Designing a minibinder for an Acinetobacter DUF2147 domain-containing protein

Target, the Acinetobacter DUF2147 domain-containing protein: MNKILIFVASAFLASASWANDSIQGTKWKTIDDKTGKPKFLIEIKKVKDNIYNGSIVDVFDLENKLTCKSCNGRLMGKRLQGTTVINSLKLVESGKFKDGKILDPDSGRIYSLEGELVENGKKLKLRGYLGISALGRSQTWLRVN

Starting binder, 79 residues: SYADFVKVLKAALEMAESVQNEQDTKELEELVKKQIAYFEKEKGPDSEEVKVLKELNSYVSKDIDKLIRLLKKYIKKYQ

Predicted structure:
Amino acid sequence: MNKILIFVASAFLASASWANDSIQGTKWKTIDDKTGKPKFLIEIKKVKDNIYNGSIVDVFDLENKLTCKSCNGRLMGKRLQGTTVINSLKLVESGKFKDGKILDPDSGRIYSLEGELVENGKKLKLRGYLGISALGRSQTWLRVN
Amino acid sequence: SYADFVKVLKAALEMAESVQNEQDTKELEELVKKQIAYFEKEKGPDSEEVKVLKELNSYVSKDIDKLIRLLKKYIKKYQ
């Protein structure tokens, strides 16, 4: 009657725990540091193994929804929706990302980018910097899906 | 070691070479002031890094071409 048990099947569960680091298809609200309000909705897409891009899929500020009136530099007067702002962000450890680039729409500048999933993947802490990361700025993005 | 100092000088040079308007100048000044505060804490207010960065900061809003020349000189010196 009882072979049940066998169970060694547990091996399948252990395999599932390794898939924890994909952010493919995740969507993130960016938060304006000054107002605390959502600014953009960013979708993350895998472009190679462990390499991710992120693009603006919605703009919450109605004044800038069609074209960016508050932008400086290369994005002044441009449509932000569809713009790739995270480029080549590399997953290097569980929930940790390095070697990426982020385009700041407001300034039109490109920063080096590091990131970390926190709060069980509900938040993405991002640090953009020039030169050394100690002089960077951090933002926390909120997962929506 | 001057490795971090060279990295921050290169970041300032990249920004200085892209200055096109007053907003760009303001952002560059903010970057250099953050660099000064960092090296004041890490190396002290009388360190070579702080002295050089304060000299550079004095040109940010006054003479961007001189700032660029000085940045290139110091990068070469400490590289």
């Amino acid at each position: 009657m009882n072979k049940i048990l066998i169970f060694v099947a547990s091996a399948f569960l252990a395999s599932a725990s390794w898939a924890n680091d994909s952010i493919q298809g995740t969507k993130w609200k960016t938060i304006d540091d000054k107002t605390g309000k959502p600014k953009f909705l960013i979708e993350i897409k895998k472009v190679k193994d462990n390499i991710y891009n992120g693009s603006i899929v919605d703009v919450f500020d109605l004044e800038n929804k069609l074209t960016c009136k508050s932008c400086n530099g290369r994005l002044m007067g441009k449509r932000l929706q569809g713009t790739t702002v995270i480029n080549s962000l590399k997953l290097v450890e569980s929930g940790k990302f390095k070697d990426g680039k982020i385009l700041d729409p407001d300034s039109g500048r490109i920063y080096s980018l590091e990131g970390e999933l926190v709060e069980n993947g509900k938040k993405l802490k991002l640090r953009g910097y020039l030169g050394i990361s100690a002089l960077g700025r951090s933002q926390t993005w909120l997962r929506v899906n | 070691s001057y490795a971090d100092f060279v990295k921050v000088l290169k970041a300032a040079l990249e920004m200085a070479e892209s200055v096109q308007n007053e907003q760009d100048t303001k952002e560059l000044e903010e970057l250099v002031k953050k660099q000064i505060a960092y090296f004041e804490k890490e190396k002290g207010p009388d360190s070579e890094e702080v002295k050089v960065l304060k000299e550079l900061n004095s040109y940010v809003s006054k003479d961007i071409d001189k700032l660029i020349r000085l940045l290139k000189k110091y990068i070469k010196k400490y590289q």

The target site consists of two arginines on strands, R109 and R137, and a largely nonpolar loop surface made of L130, G131, I132, A134 and L135. Every residue numbered above 100 belongs to the target, and every substitution is in the binder.

On the starting binder's first helix, D4, K7, V8 and A11 lie against the loop, while M15 and S18 meet R109. On the second, D24 and E27 form salt bridges with R109, K34 hydrogen-bonds to the L135 backbone, and Y38 rests on the loop. All structures and binding outcomes here are computed rather than measured. Each round modifies the baseline, the best design so far, and is compared with it.

Round 1. What happens when the second helix takes E27D and Y38R? Result: the modelled interaction gets much weaker. E27 pairs with R109 in the baseline, and Y38 covers I132, A134 and L135. Aspartate keeps the charge with less reach, while arginine brings a charge to a nonpolar patch, plausibly the greater disturbance. The variant cannot be placed reliably on the target, so this remains an inference.

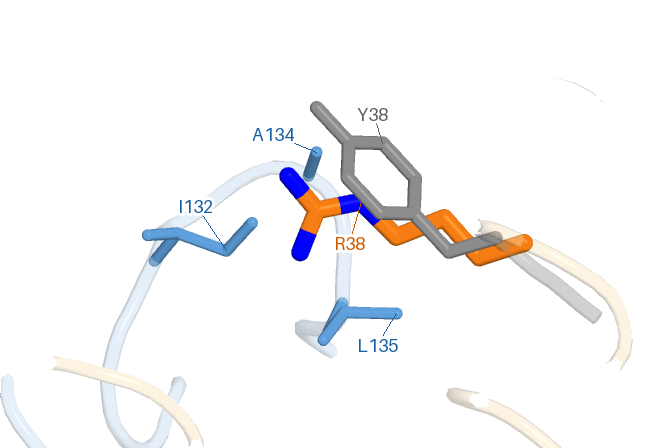
Y38R is overlaid on the baseline pose beside target I132, A134 and L135, with the old side chain gray, the new one orange and target residues blue. Dashes in these pictures mark polar contacts in a single prediction; the discussion ignores those that don't recur across predictions.

Round 2. How does the binder fare with M15L, S18E and K34R? Result: it outperforms the starting design in silico and becomes the baseline. L15 keeps methionine's contact with R109 and adds L130, and E18 turns a hydrogen bond to R109 into a salt bridge. R34 retains the bond to the L135 backbone, adds one to the G136 backbone and leans on L135, although it sits near the similarly charged R137. The unchanged E30 also gains a salt bridge with R137. Any of these gains may contribute.

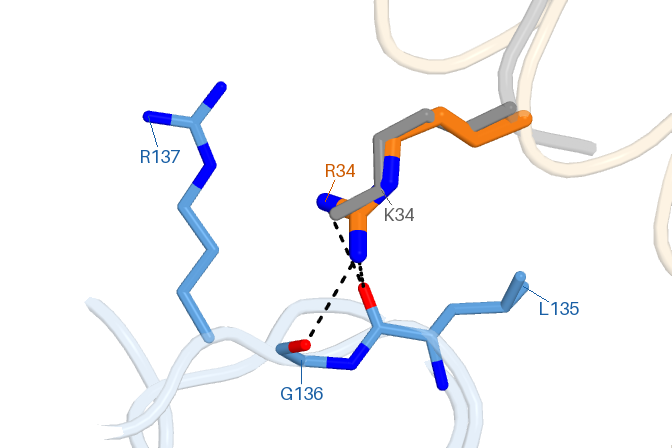
K34R is shown with target L135, G136 and R137.

Round 3. What do K7L, D24E and R34M do together? Result: the variant underperforms badly in silico, with no dependable pose. In the baseline, K7 lies against G131 and I132, and D24 pairs with R109. Methionine cannot reproduce the hydrogen bonds that R34 donates to the loop backbone. That is one likely cost, though the branched leucine or longer glutamate could also fit poorly.

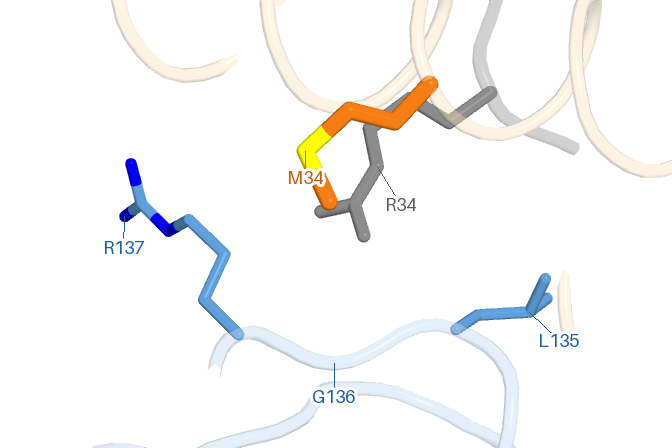
R34M appears beside target L135, G136 and R137.

Round 4. What follows from D4W, Q35Y and Y38M? Result: a far weaker modelled interaction. All three original residues touch the loop: D4 at I132, Q35 at L135, and Y38 at both of these and A134. Two new aromatic side chains may crowd this surface just as the ring at 38 is removed, but the new contacts are too uncertain to tell.

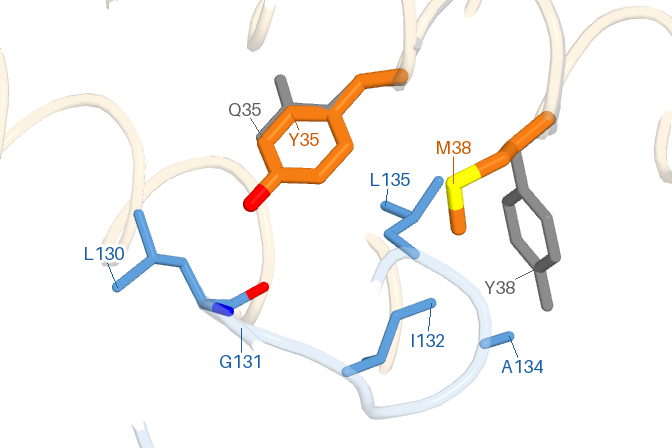
Y38M and Q35Y are overlaid on the baseline pose near target L130, G131, I132, A134 and L135.

Round 5. How does the second helix respond to E27I, L31R and Q35R? Result: the modelled interaction weakens sharply, and no trustworthy pose emerges. Isoleucine cannot keep E27's salt bridge with R109. L31 grazes L130 and Q35 rests on L135, so the arginines replace residues facing leucines. Removing an acid and adding two positive charges probably suits neither the nonpolar loop nor the target's arginines.

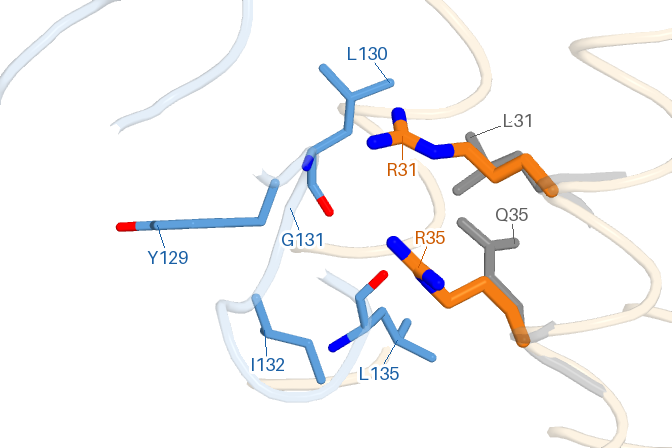
Q35R and L31R are overlaid on the baseline pose near target Y129, L130, G131, I132 and L135.

Round 6. What is the effect of L31Y, Q35A and Y38H? Result: the modelled interaction gets much stronger, and all three substitutions enter the baseline. Where L31 only grazes L130, Y31 lies against both L130 and L135 and hydrogen-bonds to the L130 backbone. A35 has less contact with L135 than glutamine does, and H38 keeps tyrosine's three loop partners. Meanwhile D24 loses its salt bridge, and R34 loses its G136 bond and its packing against L135. Tyrosine's ring and hydroxyl are the likeliest source of the gain, perhaps with alanine making room, but the effects are not separated.

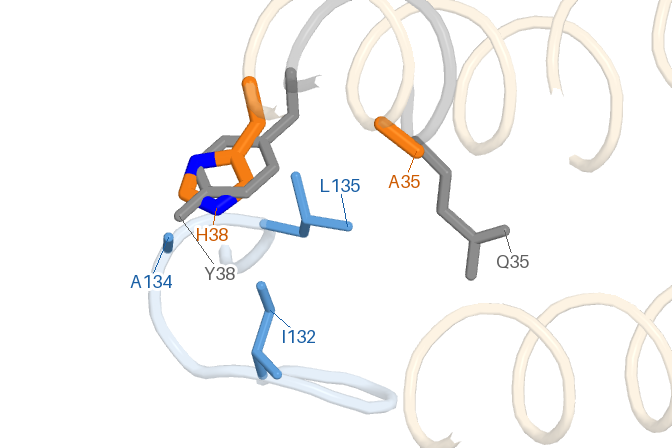
Y38H and Q35A are shown with target I132, A134 and L135.

Round 7. Where do L15Q, E17Y and H38Y take the design? Result: it underperforms the baseline in silico. Q15 still meets L130 but loses leucine's contact with R109. Position 17 has no consistent target contact in either form, and Y38 touches the same residues as H38. The contacts therefore suggest the polar side chain at 15 as the cause.

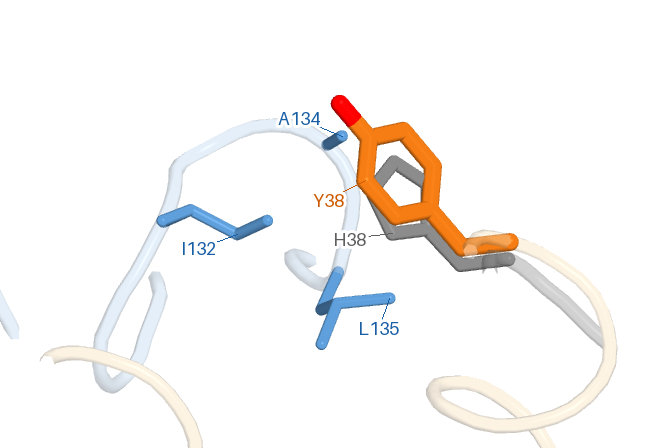
H38Y appears beside target I132, A134 and L135.

Round 8. What happens when L15M, E18S and A35Q restore three starting residues? Result: the modelled interaction gets much weaker, leaving no reliable pose. The substitutions give up E18's salt bridge with R109 and may cost L15's contact with L130. Glutamine, which rests on L135 in an earlier baseline, might also fit less well than alanine now that the bulky Y31 is one helical turn away.

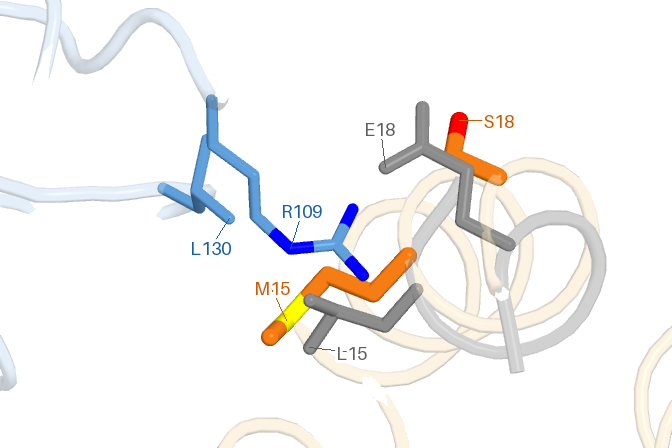
L15M and E18S are shown with target R109 and L130.

Round 9. How does the pair E27R and Y31Q perform? Result: it underperforms in silico by a wide margin. Q31 keeps both the packing against L130 and the backbone hydrogen bond, but loses L135, suggesting that tyrosine offers more than a hydrogen bond. E27 by now only brushes R109 and Y111, and R27 brushes S107 and Y111. Reversing the charge near R109 may add to the loss.

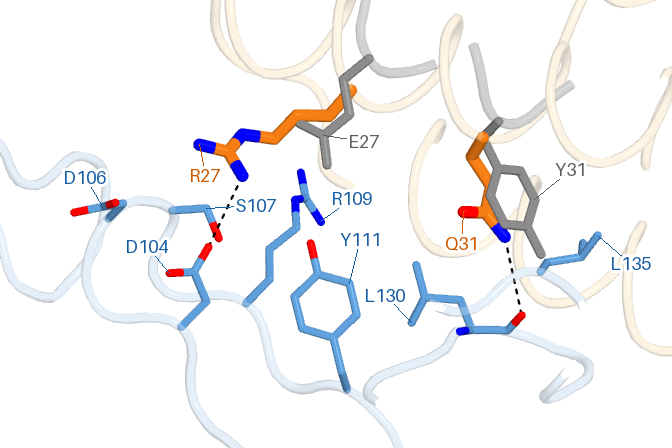
Y31Q and E27R appear with target residues including S107, R109, Y111, L130 and L135.

Round 10. What comes of D4F, E30Q and H38V? Result: the modelled interaction gets weaker. F4 touches I132 just as aspartate does. The neutral Q30 reduces a salt bridge with R137 to a glancing contact, and the smaller V38 keeps L135 but loses I132 and A134. Either loss could explain the outcome, despite closer packing of A35 against L135.

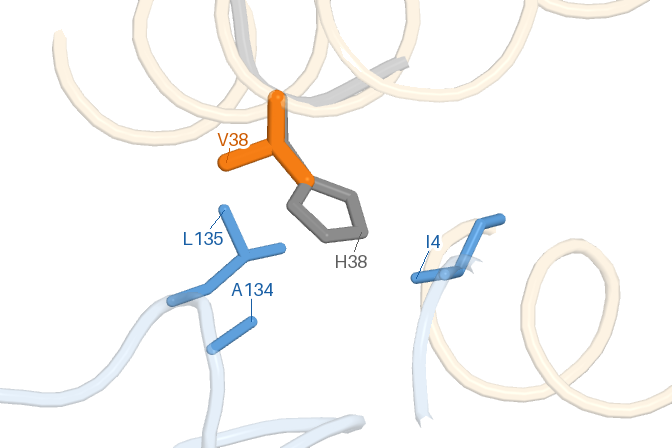
H38V is shown with target I4, A134 and L135, with the old binder overlaid on the new pose.

Round 11. What do F5L, H38Y and E48P do? Result: the modelled interaction is about the same, and the baseline stays. Positions 5 and 48, on the first and third helices, make no consistent target contact before or after. Y38 covers I132, A134 and L135 as histidine does. Either ring appears acceptable, which strengthens the suspicion about L15Q in round 7.

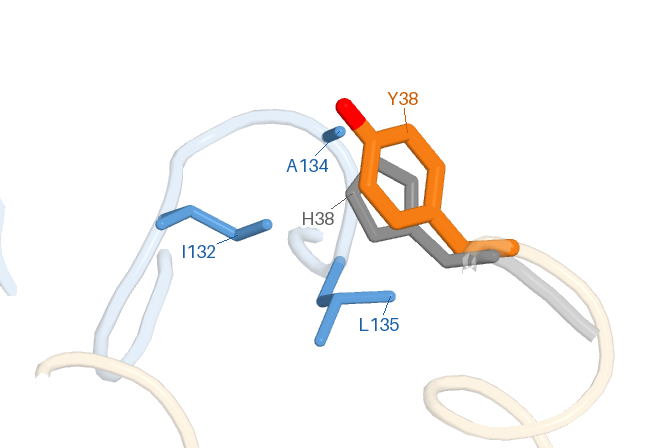
H38Y is drawn against target I132, A134 and L135.

Round 12. How does the first helix respond to D4P and E18S? Result: the variant roughly matches the baseline in silico and is not carried forward. P4 has only a light contact with I132, where aspartate packs, and proline is often tolerated near the start of a helix. S18 replaces the salt bridge to R109 with a hydrogen bond. That bridge seems dispensable, so E18S alone is unlikely to explain round 8.

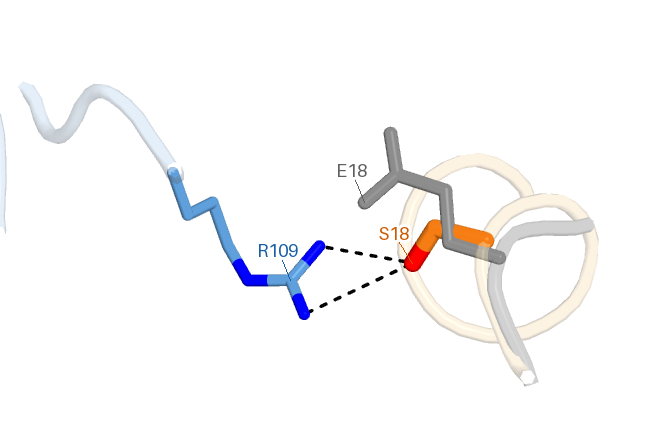
E18S is shown beside target R109.

Round 13. What is the outcome of V8M, Y31Q and A35V? Result: the design underperforms heavily in silico and cannot be positioned with confidence. In the baseline, V8 meets I132 and L135, Y31 spans L130 and L135, and A35 grazes L135. Losing the tyrosine ring is a suspect shared with round 9, though the larger residues at 8 and 35 could also crowd the loop.

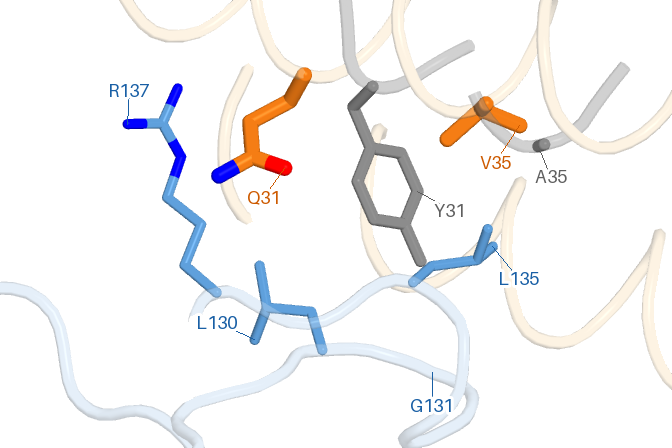
Y31Q and A35V appear with target L130, G131, L135 and R137.

Round 14. What happens with A11S, L15W and R34H? Result: a weaker modelled interaction. S11 keeps alanine's contact with L130 and adds a hydrogen bond to the G131 backbone, while W15 meets R109 and L130 as leucine does. H34 rests on L135 and removes the like-charge pairing with R137, but loses the bond to the L135 backbone. That loss may outweigh the gains, although the contacts do not settle the cause.

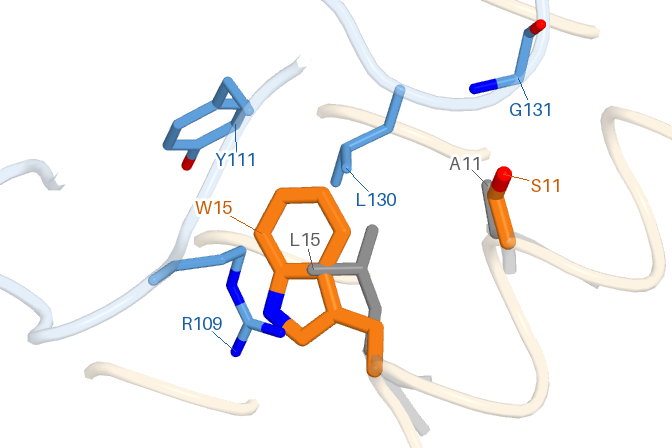
L15W and A11S are shown with target R109, Y111, L130 and G131.

Round 15. How does the binder fare with E14N and E27D? Result: it outperforms the baseline in silico, and both substitutions are kept. Neither residue at 14 has a steady target contact. D27 forms a salt bridge with R109, which the longer glutamate only brushes, and D24 regains its bridge as E18 loses its own. The shorter acid probably helps R109 pair with the second helix. E27D also appears in round 1, making Y38R the likelier problem there, although the surrounding sequence differs.

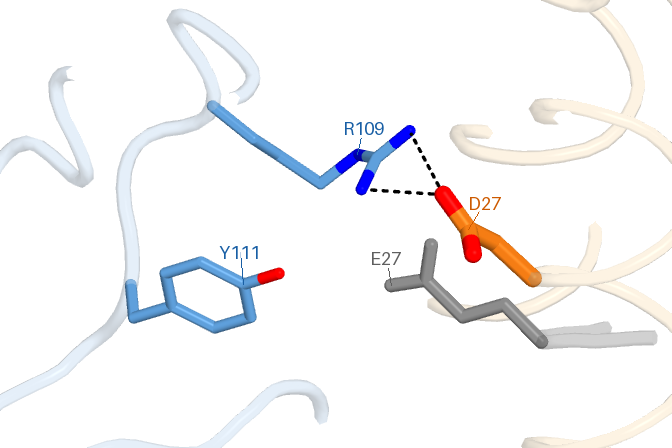
E27D appears beside target R109 and Y111.

Round 16. What follows from E30W, Y31I and A35R? Result: the modelled interaction gets far weaker, with no credible pose. Tryptophan cannot keep E30's salt bridge with R137, and isoleucine lacks the hydroxyl for Y31's bond to the L130 backbone. Arginine also puts bulk and charge where alanine grazes L135. Each could contribute.

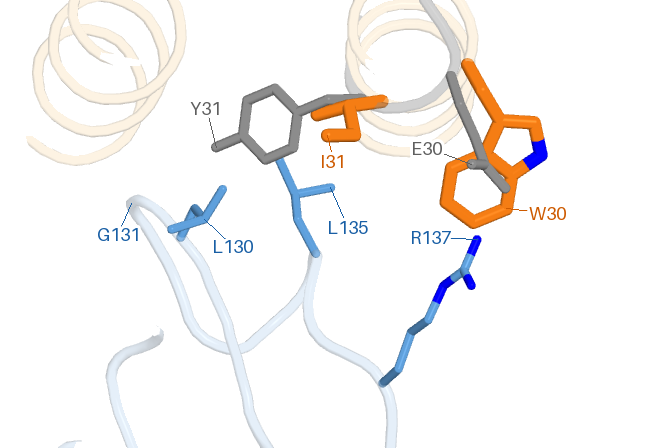
Y31I and E30W are overlaid on the baseline pose near target L130, G131, L135 and R137.

The best design overall comes from round 15 and carries E14N, M15L, S18E, E27D, L31Y, K34R, Q35A and Y38H. It far outperforms the starting binder in silico, and its interface is predicted with confidence.

Final binder: SYADFVKVLKAALNLAEEVQNEQDTKDLEEYVKRAIAHFEKEKGPDSEEVKVLKELNSYVSKDIDKLIRLLKKYIKKYQ

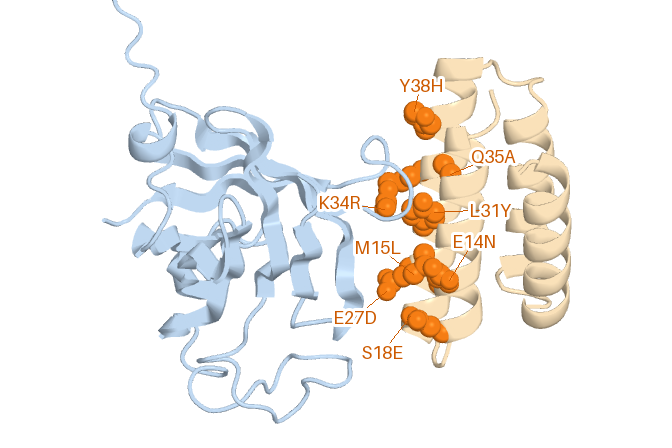
The final complex is shown with the target pale blue, the binder pale orange and the side chains that differ from the start as orange spheres.

The predictions favor a binder that covers the target's nonpolar loop and offers acids to both arginines. At the loop, they favor tyrosine at binder position 31, spanning L130 and L135 while bonding to the backbone, together with a small alanine at 35. A histidine or tyrosine ring suits 38, a long hydrogen-bond donor such as arginine suits 34, and leucine at 15 reaches both R109 and L130. K7, V8 and A11 add to the loop contact, while position 4 appears more tolerant. For the arginines, the favored arrangement is aspartates at 24 and 27 facing R109 and glutamate at 30 facing R137.

The predictions disfavor designs with arginine at 27, 31, 35 or 38, larger residues at 35, glutamine at 15, no acid at 30, or no ring at 31 or 38. Because every round combines substitutions, these preferences are inferred from the combinations and their modelled contacts.